Interviewer: The target is 7,8-dihydroneopterin aldolase from Gammaproteobacteria, with this sequence: MTQDIVFIEALKVDTVIGVYEWEKTIQQTLQFDVEMRTDTRQAAQIDDLSKTVDYAEVADDIVSLAKENQVELIETVAEMVAKKVLADYPVESIKIKLRKLGAVASTKSVGVIIERNKHSYE

The starting minibinder is: GEEEEEEEERERLIRLIREVMEFIMERIERIFELLEEEGEISEQVEDLMRIVMRNFEPLIMLMRELAAQ

Predicted complex (target, then binder):
Amino acid sequence: MTQDIVFIEALKVDTVIGVYEWEKTIQQTLQFDVEMRTDTRQAAQIDDLSKTVDYAEVADDIVSLAKENQVELIETVAEMVAKKVLADYPVESIKIKLRKLGAVASTKSVGVIIERNKHSYE
Amino acid sequence: GEEEEEEEERERLIRLIREVMEFIMERIERIFELLEEEGEISEQVEDLMRIVMRNFEPLIMLMRELAAQ
Repeated sequence: MTQDIVFIEALKVDTVIGVYEWEKTIQQTLQFDVEMRTDTRQAAQIDDLSKTVDYAEVADDIVSLAKENQVELIETVAEMVAKKVLADYPVESIKIKLRKLGAVASTKSVGVIIERNKHSYE
Repeated sequence: GEEEEEEEERERLIRLIREVMEFIMERIERIFELLEEEGEISEQVEDLMRIVMRNFEPLIMLMRELAAQ
């Protein structure tokens, strides 16, 4: 079991999200903070991107999932991201903190934190 | 009939415009509160400004949709 983490910090995506009709007419900002548990030792030994998680590709996938899916709940978005990353990348586990910035005016944000691993989607 | 359905659609659009305007105005008010409290542009202010600026176009589009009604 590895202790190494590849991470993405403060990835912002403007998209349509929410259950209310008026929310479907506006764009809101989602912020993703992602930690991906993976063994980075082999990539470091031979200096090879193919032996680690390509965080730029993961970020692109996150943006695409958040923008292309007309879902109402941020829980659903977080689940979709976890499922895709675990399926397509050499990631043992993923932790996602997904915030809806300024969604409640008196707060900095509201959001969810999820943790998933390879067995979560069996 | 058709006239009543058009009036219901106008009322729906006006309600949506009101809700979006209220959302924007509440964030603007929060921006001013934070500027007074902090005396500088914080990350929270930047986030709220992004949200406010992003949503003038959706508001305008709702207004245009109402005008086309």

Designer: Every structure and outcome here is a model's prediction, untested by experiment.

Interviewer: In the first trial, is the binder swap Arg54Met likely to hurt the interaction?

Designer: No, it should actually help. On the binder's second helix, Arg54 lies against the target's Asp14 and Gln27, forming a salt bridge with the aspartate. Methionine gives up the bridge but touches both residues and also the target's Gln28. Elsewhere, the binder's Glu43 pairs with the target's Lys12, and its Ile51 meets the target's Thr29. A flexible, uncharged chain may fit this patch better. The swap enters the baseline.

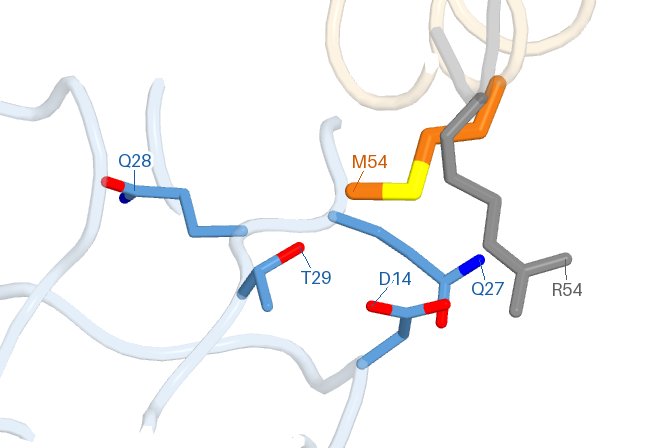
Arg54Met beside the target's Asp14, Gln27, Gln28 and Thr29, with the old side chain gray, the new one orange and target residues blue. Each close-up shows one of several predicted models, with close polar atoms joined by dashes; some don't hold up in repeat predictions, and the text doesn't count them.

Interviewer: Does Asp47Ser improve complementarity with the target?

Designer: No, predicted binding worsens. Asp47, on the second helix, pairs with the target's Lys12 and rests against its Leu101. Serine, short and neutral, loses the salt bridge and only grazes the leucine. The new Glu43 and Ile51 contacts go too. That lysine probably favors an acidic partner, so Asp47 stays.

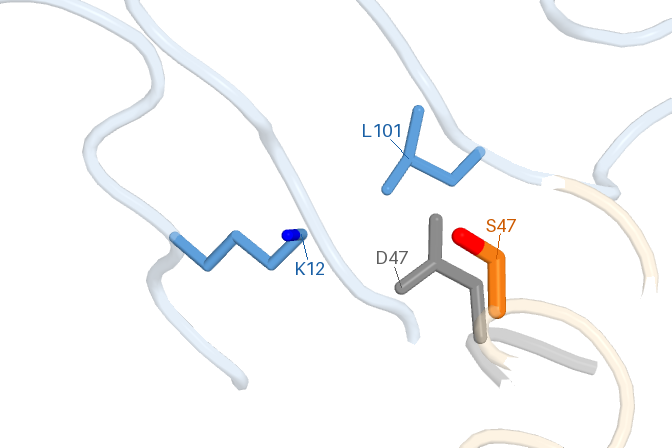
Asp47Ser with the target's Lys12 and Leu101.

Interviewer: Is binding better after Val20Gln, or not?

Designer: It's predicted to be far worse. Val20, on the first helix, sits against the target's Ile26. Glutamine keeps that contact and adds hydrogen bonds to the target's Thr25, but the binder's Pro58 comes away from Ile26. The extra bonds apparently cannot make up for putting a longer, polar group in a greasy spot. We keep valine.

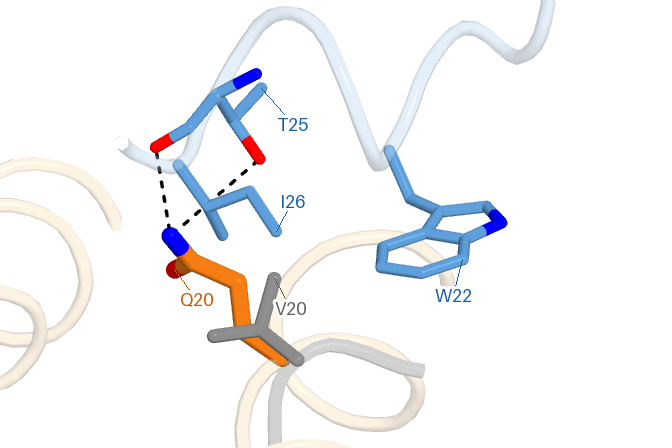
Val20Gln with the target's Trp22, Thr25 and Ile26.

Interviewer: Is Arg50Ala likely to weaken the interaction?

Designer: No, it probably stays about the same. On the second helix, Arg50 makes a salt bridge to the target's Asp14 and a hydrogen bond to its Thr29. Alanine reaches neither, so those bonds seem to be worth little overall. The links from the binder's Glu43 to the target's Lys12 and from Ile51 to the target's Thr29 also vanish, suggesting that their loss alone explains little. The baseline stands.

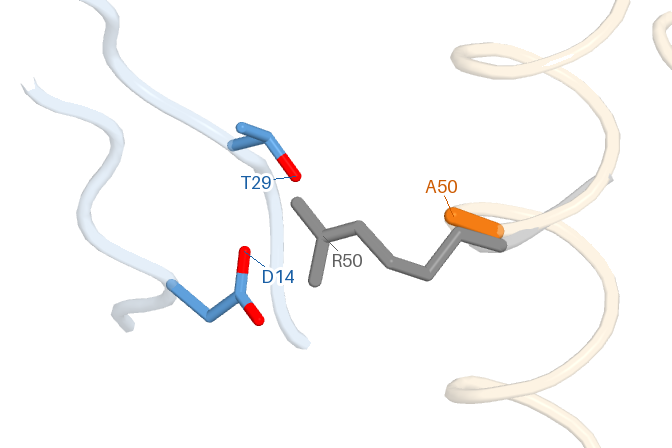
Arg50Ala with the target's Asp14 and Thr29.

Interviewer: Do Leu16Ile, Arg27His, Ile51Ala and Leu62Gln together improve the fit?

Designer: No, modelled binding worsens. On the first helix, isoleucine at 16 keeps the target's Glu21 and Trp22 and adds Thr25. Histidine at 27 holds the target's Gly102 backbone but drops Arg27's bond to Ala103. On the second helix, alanine at 51 loses the target's Thr29 and Leu101, while glutamine at 62 trades packing on its Thr25 for a hydrogen bond. Lost nonpolar contact is a plausible cause, but no swap can be singled out, and none is kept.

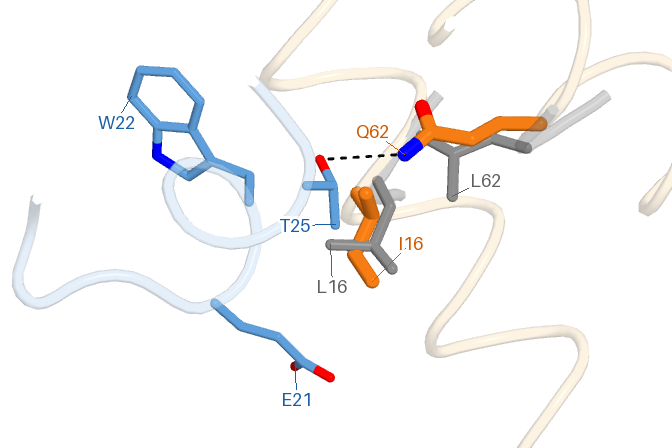
Leu16Ile and Leu62Gln with the target's Glu21, Trp22 and Thr25.

Interviewer: Is binding better after Phe23Met?

Designer: No, the prediction is far worse. Phe23, on the first helix, lies against the target's Trp22 and Ile26. Methionine touches both as well, although the binder's Ile51 loses the target's Thr29 and Leu101. I infer that the broad, rigid ring fills this space and supports nearby packing in a way a flexible chain cannot. Phenylalanine stays.

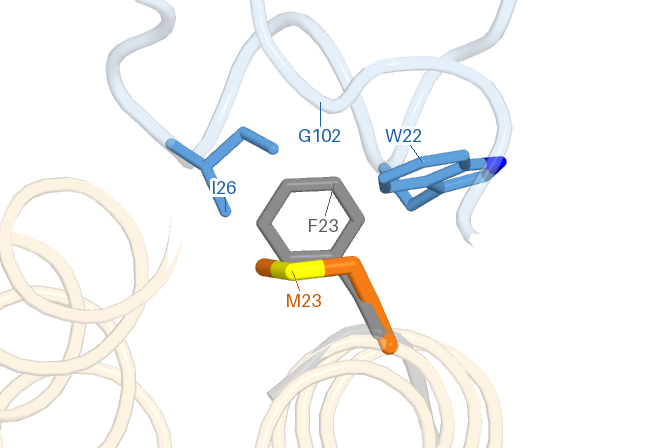
Phe23Met with the target's Trp22, Ile26 and Gly102.

Interviewer: Are Arg10Lys, Val20Thr, Glu36Asp and Glu40Tyr likely to hurt?

Designer: Yes, they likely do. Positions 10 and 36 in the first helix and 40 in the loop have no lasting target contact, before or after. Threonine at 20 resembles valine in shape but carries a hydroxyl, and it only brushes the target's Thr25 and Ile26. That echoes the glutamine result, though this trial doesn't isolate it. All four are dropped.

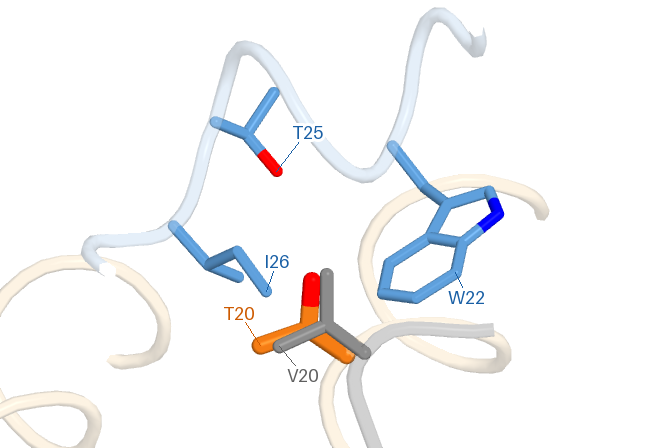
Val20Thr with the target's Trp22, Thr25 and Ile26.

Interviewer: Does Asn55Lys improve complementarity?

Designer: No, computed binding is far worse. Asn55, on the second helix, nestles against the target's Ile26 and hydrogen-bonds to the backbone of its Gln27. With lysine, the binder has no reliable predicted placement, so I can't describe new contacts. A long, charged chain may not fit where the short amide does. We keep asparagine.

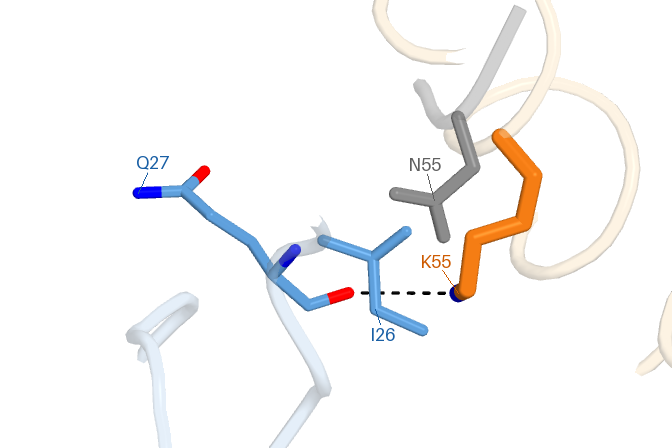
Asn55Lys with the target's Ile26 and Gln27.

Interviewer: And is binding better after Asn55Arg?

Designer: Again it's predicted to be far worse, with no trustworthy arrangement of the complex. Arginine is rich in hydrogen-bond donors, but like lysine it is long and positive. Both results suggest that this site needs a compact, neutral partner for the target's backbone. Asn55 remains.

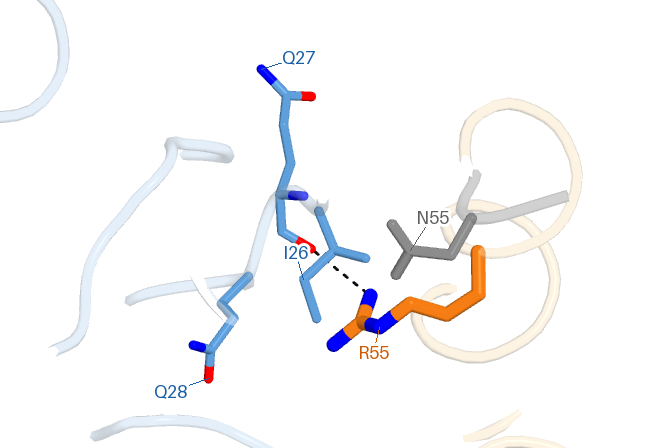
Asn55Arg with the target's Ile26, Gln27 and Qln28's position, Gln28.

Interviewer: Is Glu19Asp likely to harm the interaction?

Designer: No, it probably changes little. In the baseline, Glu19 on the first helix both touches the target's Trp22 and hydrogen-bonds to it. The shorter aspartate keeps only the packing, so the bond appears dispensable. The swap isn't carried forward.

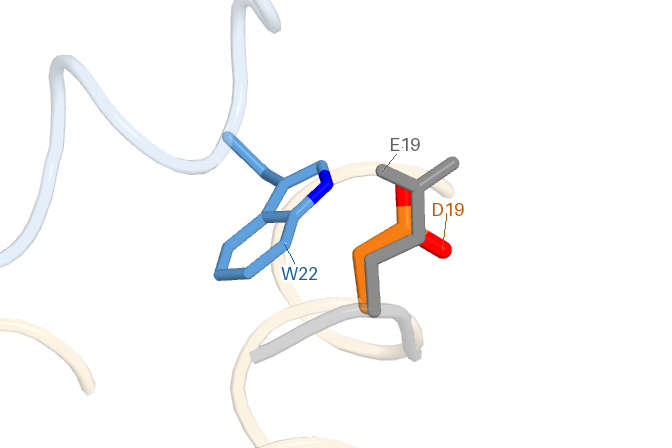
Glu19Asp with the target's Trp22.

Interviewer: Do Glu19Asp, Phe23Tyr, Arg30Lys and Met54Ile improve the fit?

Designer: No, binding is expected to worsen. Aspartate at 19 behaves as before, and tyrosine at 23 still meets the target's Trp22 and Ile26. Lysine at 30, on the first helix, loses arginine's bond to the target's Ala105 backbone and hardly reaches that residue. Branched isoleucine at 54 keeps the target's Asp14 and Gln27 but misses Gln28. Glu19Asp is about neutral alone, so suspicion falls on the other three. None is kept.

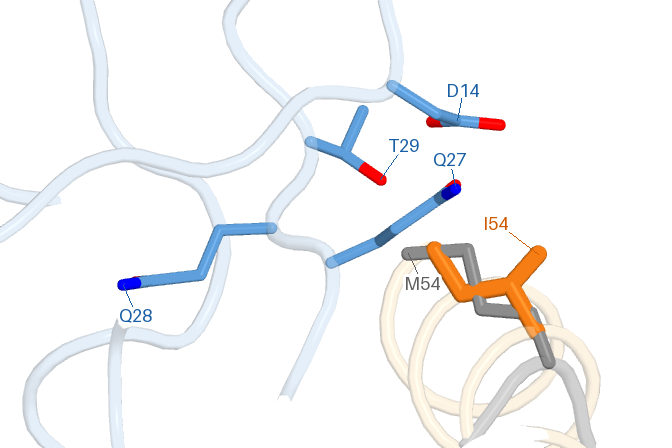
Met54Ile with the target's Asp14, Gln27, Gln28 and Thr29.

Interviewer: Is binding better after Arg50His, or not?

Designer: Better, the model predicts. Arginine's salt bridge to the target's Asp14 and bond to its Thr29 give way to a histidine that both hydrogen-bonds to Asp14 and lies against it. Since alanine does about as well as arginine, the gain probably comes from the ring's close fit rather than from simply removing a charge. His50 joins the baseline.

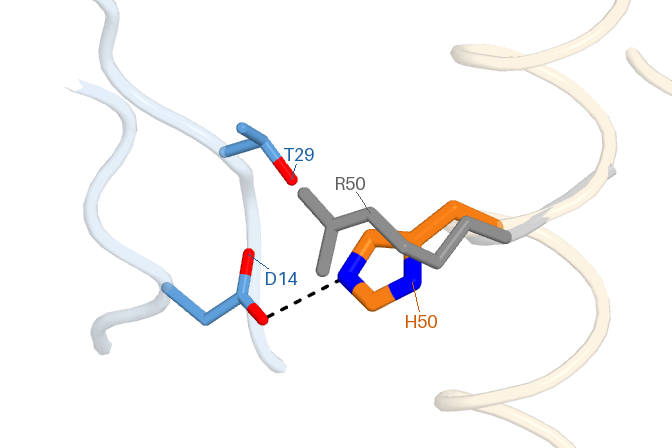
Arg50His with the target's Asp14 and Thr29.

Interviewer: Is Ile14Arg likely to hurt?

Designer: No, the interaction probably stays the same. Neither side chain at this first-helix position holds on to the target, which may be why such a big chemical change is tolerated. The baseline keeps isoleucine.

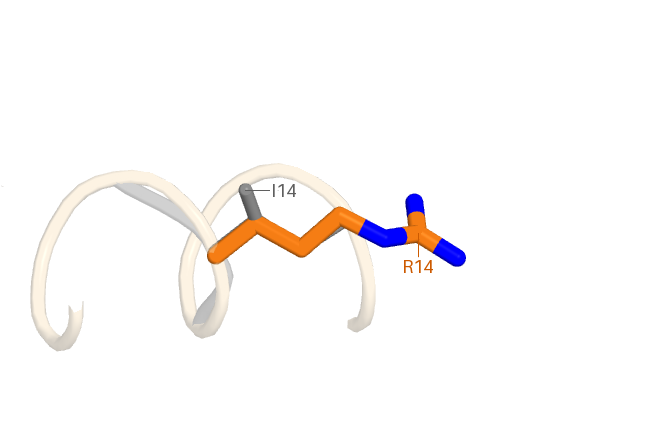
Ile14Arg, with no target residue close enough to be drawn.

Interviewer: Do Glu26Tyr, Arg27His, Arg30Tyr and Gln44Arg improve complementarity?

Designer: No, predicted binding falls a long way. Tyrosine at 26 loses glutamate's faint touch on the target's Ala105. Histidine at 27 keeps only the bond to the target's Gly102, and tyrosine at 30 rests on Ala105 without arginine's backbone bond. On the second helix, arginine at 44 retains the target's Lys108 and gains backbone bonds to Ala105 and Thr107. Three rings may suit this target loop poorly, but the effects can't be separated. The set is discarded.

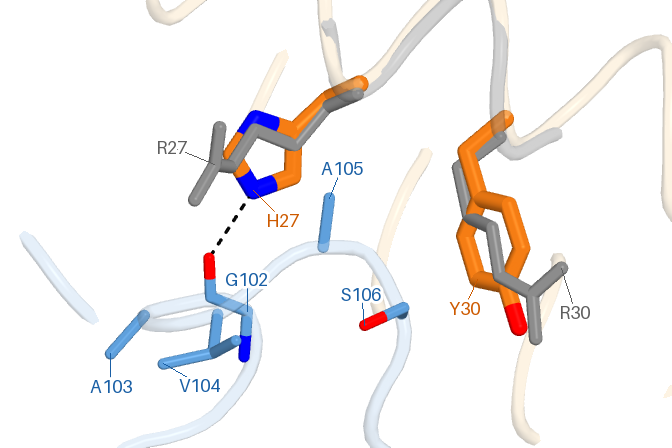
Arg27His and Arg30Tyr with the target's loop from Gly102 to Ser106.

Interviewer: Is binding better after Glu26Asp?

Designer: Not better; it's predicted to be about unchanged. Either acid at this first-helix position only skims the target's Ala105, so shortening it has little to disturb. The baseline stays put.

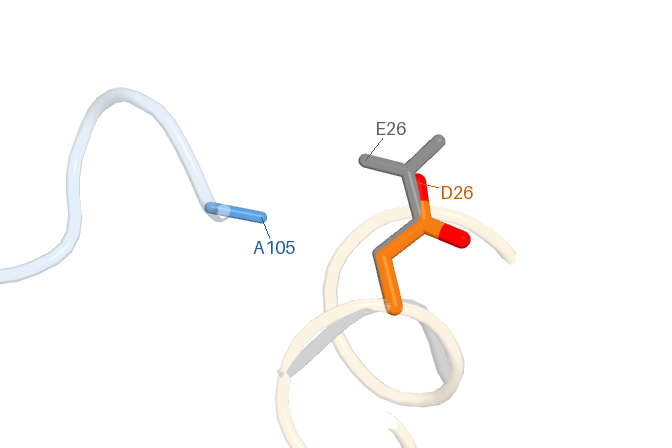
Glu26Asp with the target's Ala105.

Interviewer: Are Glu26Asp, Arg27Asn, Gln44Glu and Arg64Ile together likely to hurt?

Designer: No, they should help. Aspartate at 26 still skims the target's Ala105. Asparagine at 27 gives up the target's Ala103 and Ala105, but keeps the Gly102 backbone bond and settles against that glycine. Glutamate at 44 only grazes the target's Thr107 and Lys108, and position 64, on the second helix, stays out of contact. The binder's Val20 gains the target's Trp22, while its Arg30 loses the bond to Ala105. The swaps reduce positive charge, which might suit the nearby Lys108, but the contacts don't clearly explain the gain. All four enter the baseline, with none credited alone.

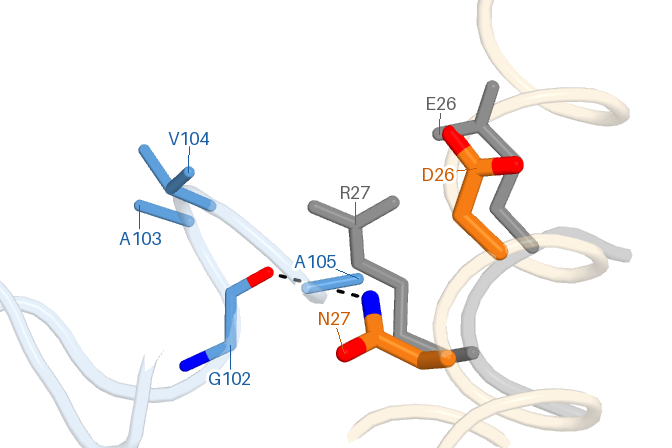
Arg27Asn and Glu26Asp with the target's Gly102, Ala103, Val104 and Ala105.

Interviewer: Do Leu16Gln, Glu43Gln, Asp47Ser and Leu62Phe improve the fit?

Designer: No, modelled binding gets much worse. Glutamine at 16 exchanges packing against the target's Glu21 and Trp22 for a hydrogen bond to Glu21. Positions 43 and 47 both lose their salt bridges to the target's Lys12, leaving a hydrogen bond from serine, which also loses the target's Leu101. Phenylalanine at 62 still meets the target's Thr25, but the binder's Pro58 leaves the target's Ile26. Asp47Ser is unfavorable alone and probably contributes. We keep none.

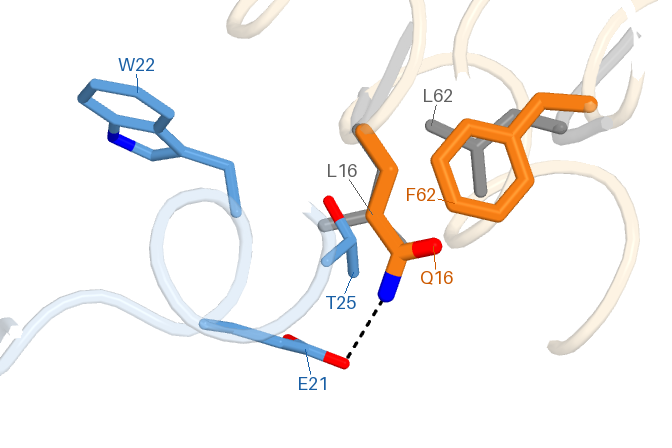
Leu16Gln and Leu62Phe with the target's Glu21, Trp22 and Thr25.

Interviewer: Is binding better after Ile41Gly, or not?

Designer: It's expected to be much the same. Position 41 lies in the loop between the binder's helices, and neither residue makes a stable target contact. The loop seems to tolerate losing the side chain, but the swap isn't adopted.

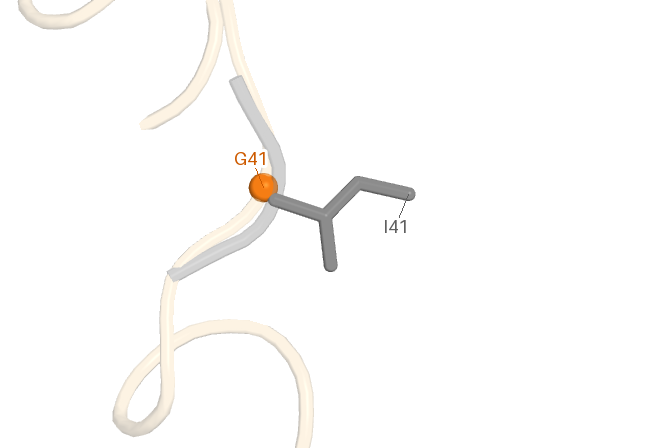
Ile41Gly, with no target residue near enough to be drawn.

Interviewer: Which design comes out best overall?

Designer: The one carrying Glu26Asp, Arg27Asn, Gln44Glu, Arg50His, Arg54Met and Arg64Ile. It is predicted to bind far better than the start, with a confidently modelled interface. Its sequence is: GEEEEEEEERERLIRLIREVMEFIMDNIERIFELLEEEGEISEEVEDLMHIVMMNFEPLIMLMIELAAQ

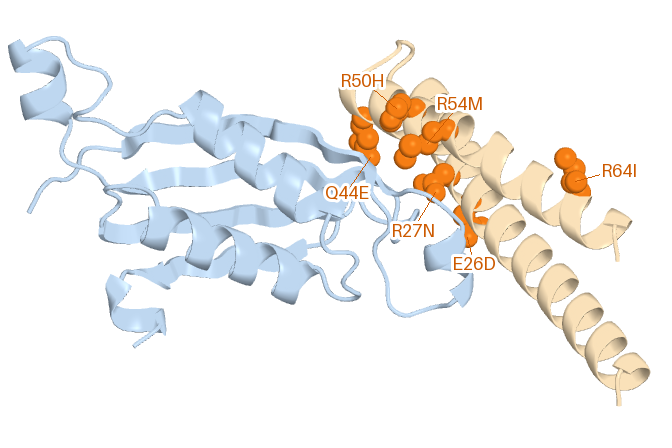
The whole final complex, with the target pale blue, the binder pale orange and side chains that differ from the start as orange spheres.

Interviewer: What does this target want from a binder?

Designer: The predictions favor nonpolar cover for the target's Trp22 and Ile26, from a small hydrophobic Val20 and an aromatic Phe23, with the binder's Leu16, Pro58 and Leu62 around them. They favor a compact amide at binder position 55 for the target's Gln27 backbone, and an acid at 47 for its Lys12. Near the target's Asp14, close-fitting His50 and Met54 are preferred to arginine salt bridges. The binder's Ile51 covers the target's Leu101, and Asn27 meets its Gly102, though neither is tested alone.

The predictions argue against polar side chains at binder position 20, a flexible replacement for the ring at 23, serine at 47 and long, positive residues at 55. They also warn against assuming that an extra hydrogen bond will repay disturbed packing.